The site on the RNA chaperone Hfq from Desulfovibrio piger posed a mixed chemical problem. A binder had to cover hydrophobic side chains on a helix, satisfy the backbone of a neighboring strand, and accommodate nearby positive charges. The binder here was an antibody Fv. All structures and changes in binding were computed, not measured.

Hfq sequence: MRAQTSEDTFSRLAEKFEGKEVRVYLANGAILSGRITFKDGWVEVTEVRGGKSSLCNLNHVISISRM

Starting Fv: VH: QVQLPESGPRLVKPSETLSLTCSVSGESITSLLFNWTWIRQHPGKGLEWIGNIHGSGRTNYSPSLKTRLTISIDTSKNQFYLRLNSATAADTAVYYCARTQDPNVVFLSKDYELGVWGQGTTVTVSS VL: DIVMTQSPLSLPVTPGEPASISCRSSQSLVDDFDINLLDWYLQKPGQSPQLLIYLASNRDSGVPDRFSGSGSGTYFTLKISRVEAEDVGVYYCMQSIQPPYTFGQGTKVEIK

Numbering is sequential along each chain. Antibody residues are marked VH or VL, and unmarked residues belong to Hfq. Each candidate was built from, and compared with, the best design so far, called the baseline.

## Candidate 1: VL 33

Binding was evaluated for VL F33->E, which was predicted to hurt it greatly. The phenyl ring had rested against F17, K20 and R66, whereas the variant could not be placed reliably. Glutamate might seem suited to two basic neighbors, but its charge apparently could not replace the ring's packing.

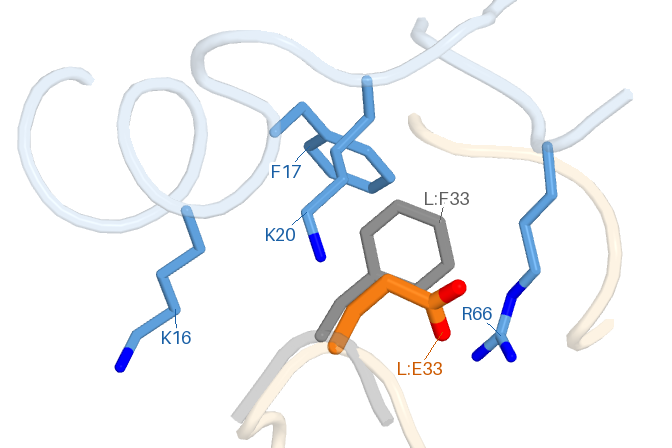
VL F33->E is overlaid on the earlier pose, with the old side chain gray, the new one orange, and Hfq K16, F17, K20 and R66 blue. In every panel, a dashed line is a polar contact in that particular model; the text counts only contacts that most of the models share.

## Candidate 2: VH 33, VL 34 and 58

What VH L33->I, VL D34->W and VL N58->V did to predicted binding was weaken it sharply. VH L33 had touched Y25, VL N58 had touched T9, and VL D34 had formed a salt bridge with K16. No dependable complex emerged. Tryptophan cannot form that bridge, although any of the three mutations could have contributed.

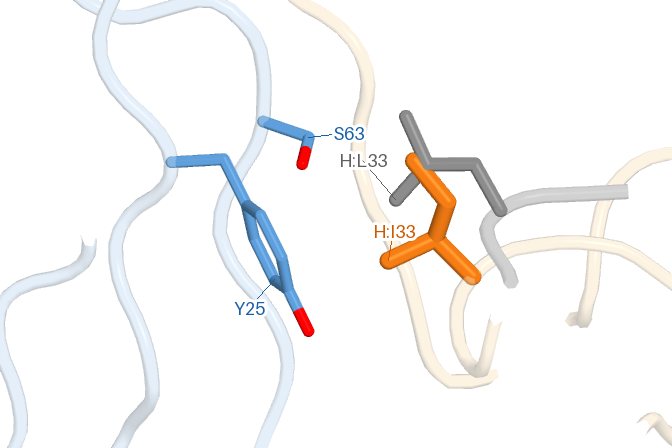
VH L33->I is shown with Hfq Y25 and S63.

## Candidate 3: VH 34 and 109, VL 34

When it came to VH F34->Y, VH S109->G and VL D34->E, modelled binding got much worse. VH F34 had lacked a steady contact, VH S109 had paired backbones with I62, and VL D34 had engaged K16. Glycine may have loosened the loop, or the longer acid fitted poorly, but the pose was too uncertain to tell.

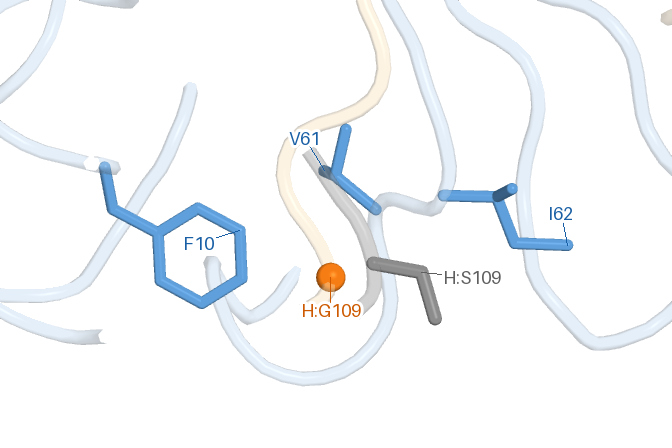
VH S109->G is shown with Hfq F10, V61 and I62.

## Candidate 4: VH 110

VH K110->L was evaluated and hurt predicted binding badly. Lysine had lain against S6 and F10, and no convincing pose was found with leucine. Despite the aromatic neighbor, a shorter, branched hydrocarbon seemed a poor substitute for a flexible chain with a charged tip.

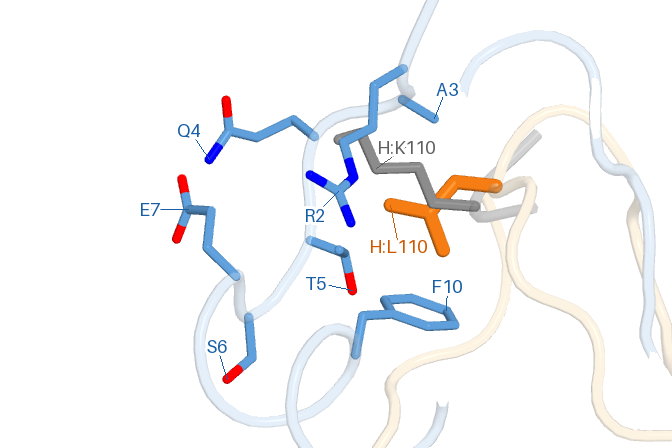
VH K110->L is shown with Hfq S6, E7 and F10.

## Candidate 5: VL 33

What VL F33->Y did to predicted binding was strengthen it. Tyrosine met the same F17, K20 and R66, so no new partner explained the gain. Its hydroxyl may have suited the polar surroundings while the ring preserved the packing. This became the baseline.

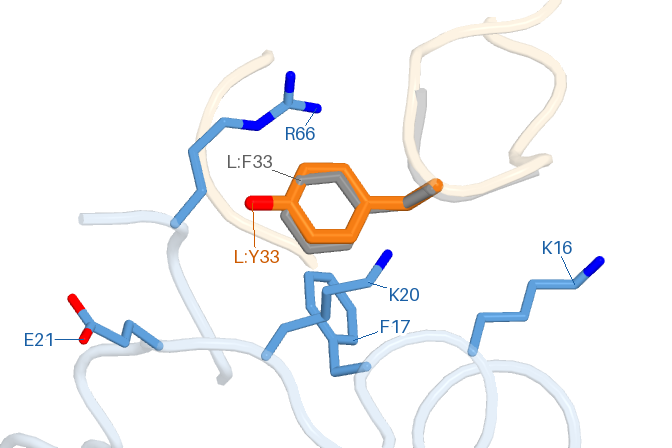
VL F33->Y is shown with Hfq F17, K20 and R66.

## Candidate 6: VH 112, VL 33 and 54

With VH Y112->W, VL Y33->F and VL Y54->W, computed binding got far worse. VH W112 still met I62, VL F33 kept tyrosine's partners, and VL W54 exchanged a glancing touch on F10 for packing against L13. Elsewhere, VL L55 lost L13 and VH N104 lost a hydrogen bond to R66, although VL D32 gained a salt bridge with R66. Undoing the helpful tyrosine probably contributed, but the tryptophans were never tested alone.

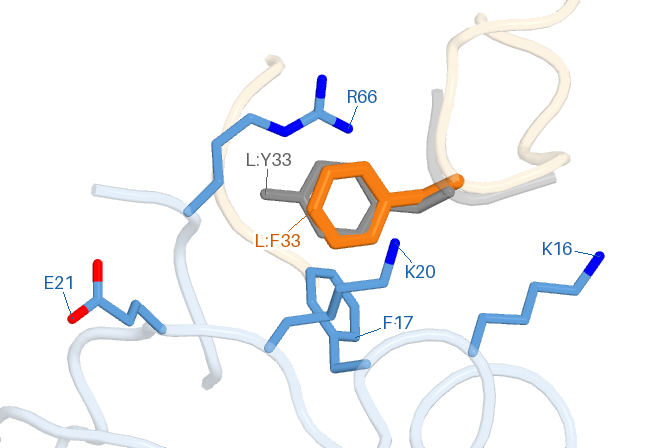
VL Y33->F is shown with Hfq F17, K20 and R66.

## Candidate 7: VH 108, VL 32 and 34

Binding was evaluated for VH L108->I, VL D32->V and VL D34->Y, which together were predicted to hurt it severely. VH L108 had contacted F10, L13, A14 and I64 while pairing backbones with I62. In a shifted pose, isoleucine only grazed Hfq. VL Y34 lost the bonds to K16, and VL V32 brushed K20 where aspartate had held no steady contact. Branching near the backbone and the loss of negative charge were both plausible causes.

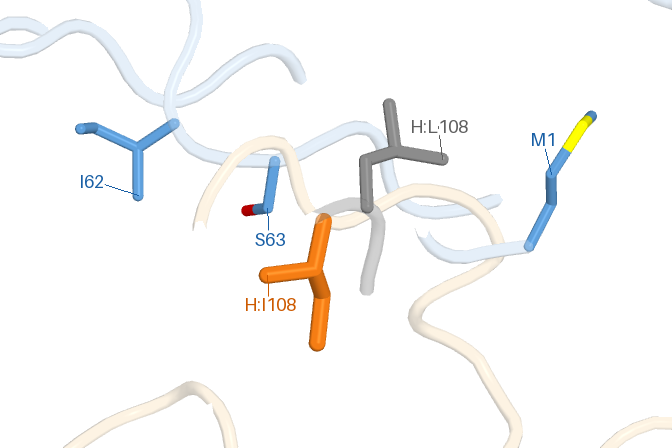
VH L108->I is shown with Hfq M1, I62 and S63, with the old binder overlaid on the new pose.

## Candidate 8: VH 110

The predicted effect of VH K110->S was to weaken binding greatly. Lysine only skimmed S6 and F10 in this baseline, yet serine left no trustworthy pose. Those light contacts hardly explained the loss. Since leucine had also failed, lysine's charge or reach may have mattered.

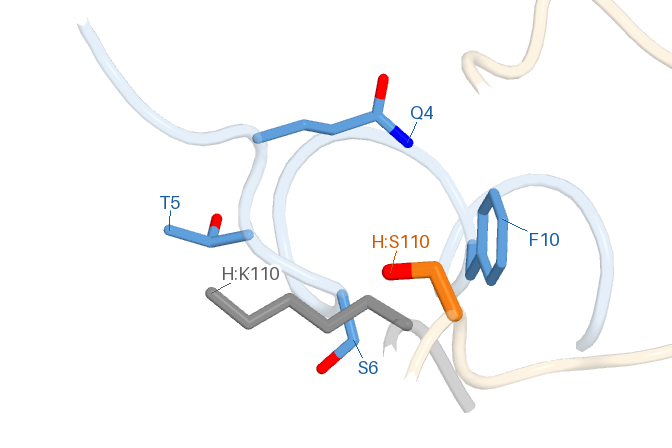
VH K110->S is overlaid on the earlier pose near Hfq S6 and F10.

## Candidate 9: VL 33

When it came to VL Y33->H, predicted binding got much worse. Tyrosine had lain against F17, K20 and R66, and the variant's placement was uncertain. Histidine's smaller, more polar ring probably covered this patch less well than either tyrosine or phenylalanine.

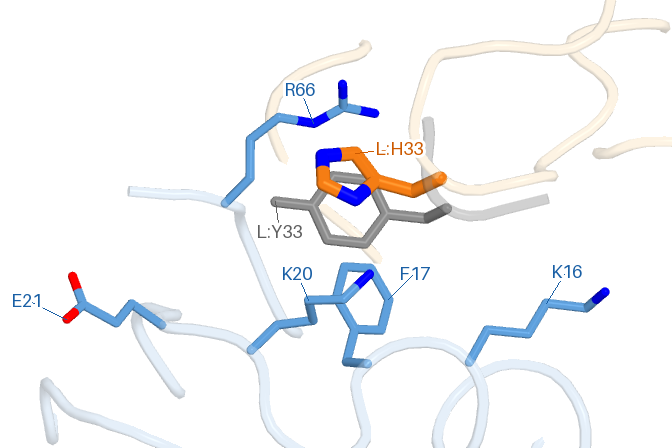
VL Y33->H is overlaid on the earlier pose near Hfq F17, K20 and R66.

## Candidate 10: VH 108

VH L108->N was evaluated and helped predicted binding. Asparagine gave up leucine's contacts with L13, A14 and I64, but kept F10 and the backbone pairing with I62. It also packed against I62 and hydrogen-bonded to the backbone of V61.

Nearby, VH V106 gained F10 and VH K110 bonded to the backbone of N59, while VH F107 and VH S109 lost contacts with I62 and VH N104 lost one bond to R66. Satisfying Hfq's backbone with a compact amide apparently outweighed these losses. The mutation joined VL Y33 in the baseline.

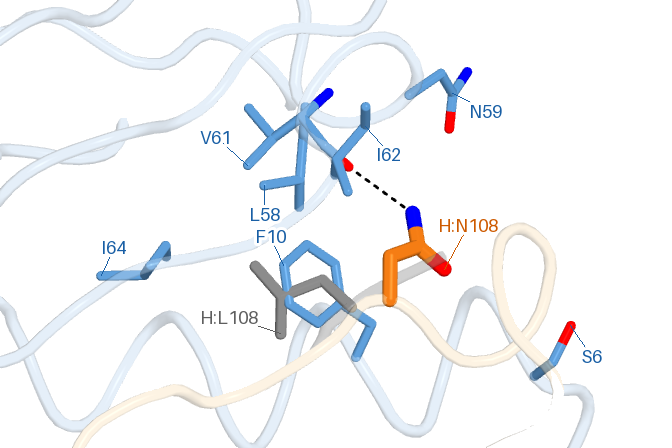
VH L108->N is shown with Hfq F10, N59, V61 and I62.

## Candidate 11: VH 104, 108 and 109

What VH N104->Q, VH N108->R and VH S109->G did to modelled binding was weaken it sharply. VH R108 kept the V61 bond and added a salt bridge with E7 and a bond to the L58 backbone, but stopped packing against I62. VH Q104 held R66 less extensively, VH G109 lost a faint touch on S6, and VH K110 lost N59. The new polar contacts seemed insufficient compensation, though no single mutation could be blamed.

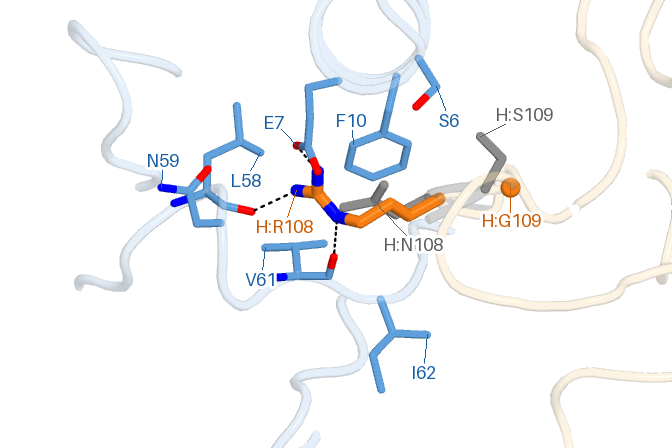
VH N108->R and VH S109->G are shown with Hfq S6, E7, L58 and V61.

## Candidate 12: VH 107 and 108, VL 57

With VH F107->I, VH N108->Y and VL S57->F, predicted binding fell steeply. VH F107 had rested on S63, VH N108 had bonded to V61, and VL S57 had grazed R12. The new rings may have crowded the interface, but without a reliable structure the cause stayed open.

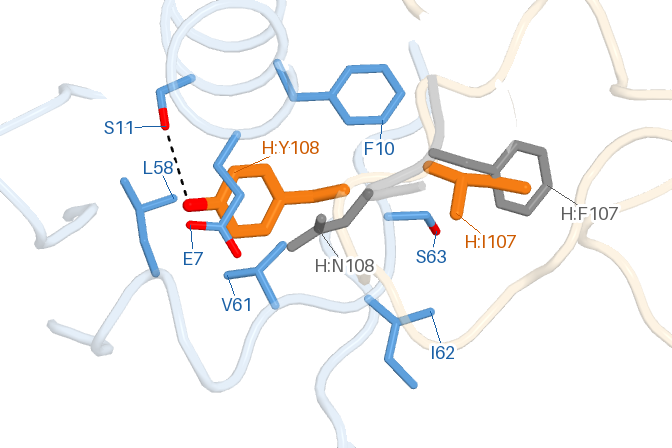
VH N108->Y and VH F107->I are shown with Hfq F10, V61, I62 and S63.

## Candidate 13: VH 35 and 108, VL 33

Binding was evaluated for VH N35->D, VH N108->L and VL Y33->E, which were predicted to hurt it greatly. VH N35 had no steady partner on Hfq, while the other mutations removed the amide at V61 and the ring at F17. No credible pose resulted. Earlier single comparisons made those two removals the likelier causes.

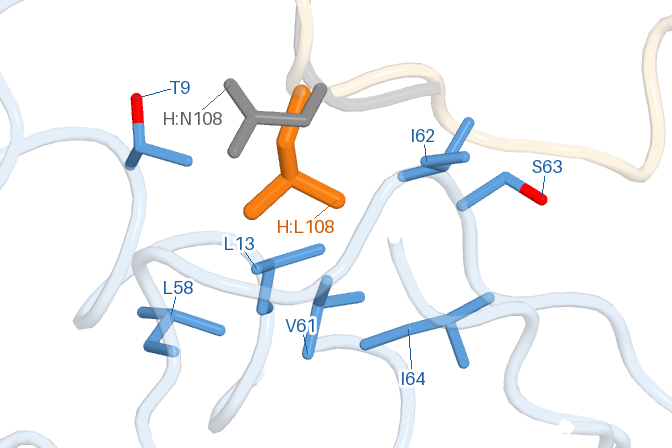
VH N108->L is shown with Hfq L13, V61, I62 and I64.

## Candidate 14: VH 35, 101 and 109

What VH N35->D, VH Q101->P and VH S109->N did to predicted binding was strengthen it. The first two positions had no steady contact before or after, and VH N109 merely brushed S6, as serine had. These contacts did not explain the gain. Proline might have stiffened CDR-H3, but its effect was not isolated. All three mutations entered the baseline.

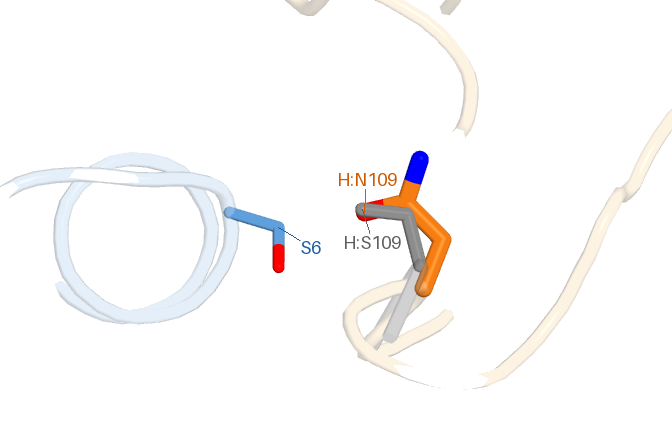
VH S109->N is shown with Hfq S6.

## Candidate 15: VH 108

When it came to VH N108->M, computed binding got far worse. Methionine retained the I62 contacts and reached A14 and I64, but lost F10 and the bond to V61. VH V106 also lost F10, while VH K110 gained it and VH F107 regained I62. As with leucine, hydrophobic packing here seemed worth less than a well-placed amide.

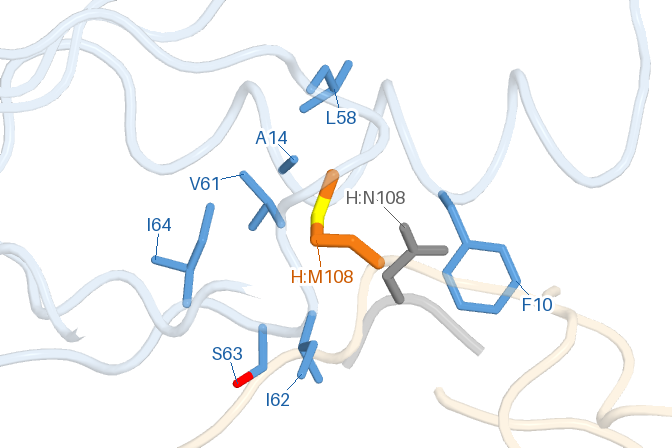
VH N108->M is shown with Hfq F10, A14, V61, I62 and I64.

## Candidate 16: VH 104

VH N104->W was evaluated and hurt predicted binding, plainly though not severely. Tryptophan still lay against R66 and bonded to it through its own backbone. However, asparagine's side-chain hydrogen bond to the R66 backbone disappeared, which may account for the decline.

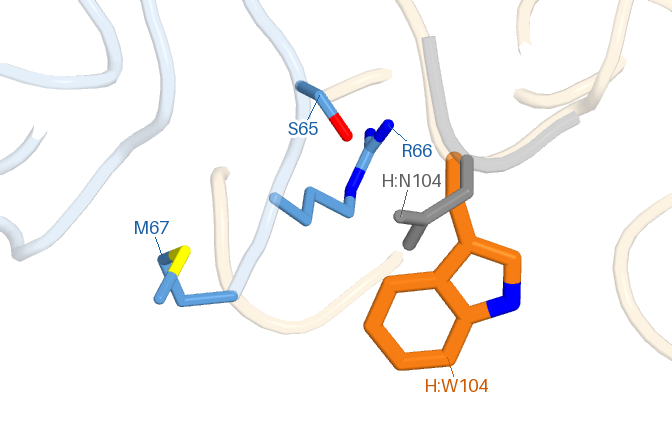
VH N104->W is shown with Hfq S65, R66 and M67.

## The resulting design

Candidate 14 was the best overall, with far better predicted binding than the starting Fv. It carried VL F33->Y, VH N35->D, VH Q101->P, VH L108->N and VH S109->N.

Final Fv: VH: QVQLPESGPRLVKPSETLSLTCSVSGESITSLLFDWTWIRQHPGKGLEWIGNIHGSGRTNYSPSLKTRLTISIDTSKNQFYLRLNSATAADTAVYYCARTPDPNVVFNNKDYELGVWGQGTTVTVSS VL: DIVMTQSPLSLPVTPGEPASISCRSSQSLVDDYDINLLDWYLQKPGQSPQLLIYLASNRDSGVPDRFSGSGSGTYFTLKISRVEAEDVGVYYCMQSIQPPYTFGQGTKVEIK

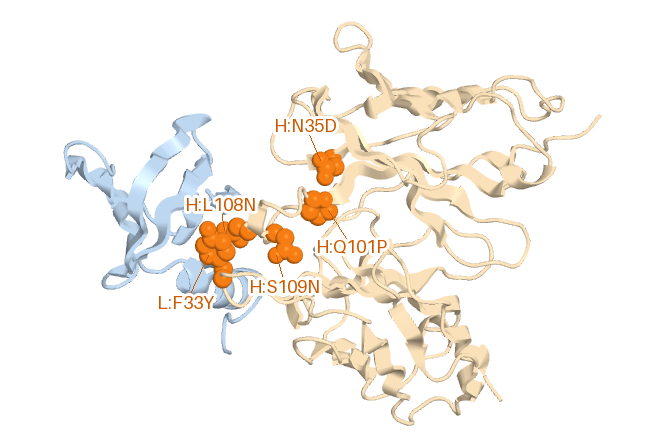
The final complex is shown with Hfq pale blue, the Fv pale orange, and side chains that differ from the start as orange spheres.

## What Hfq asked of a binder

The predictions favored a CDR-H3 that paired with Hfq's strand, joining the backbones of VH N104, VH V106 and VH N108 to R66, I64 and I62. Short amides suited VH 104 and 108, where the side chains also bonded to target backbone. Lysine was preferred at VH 110, and a six-membered aromatic ring, ideally tyrosine, at VL 33. Hydrophobic VH V106, VL I35 and VL L55 covered the helix, while acidic VL D31 and VL D34 met R66 and K16, though none of these five was tested alone. VH D35, VH P101 and VH N109 were supported only as a group.

The predictions argued against glutamate or histidine at VL 33, leucine or serine at VH 110, leucine or methionine at VH 108, and tryptophan at VH 104. Along this strand, they favored small polar groups placed against the backbone over added hydrophobic bulk.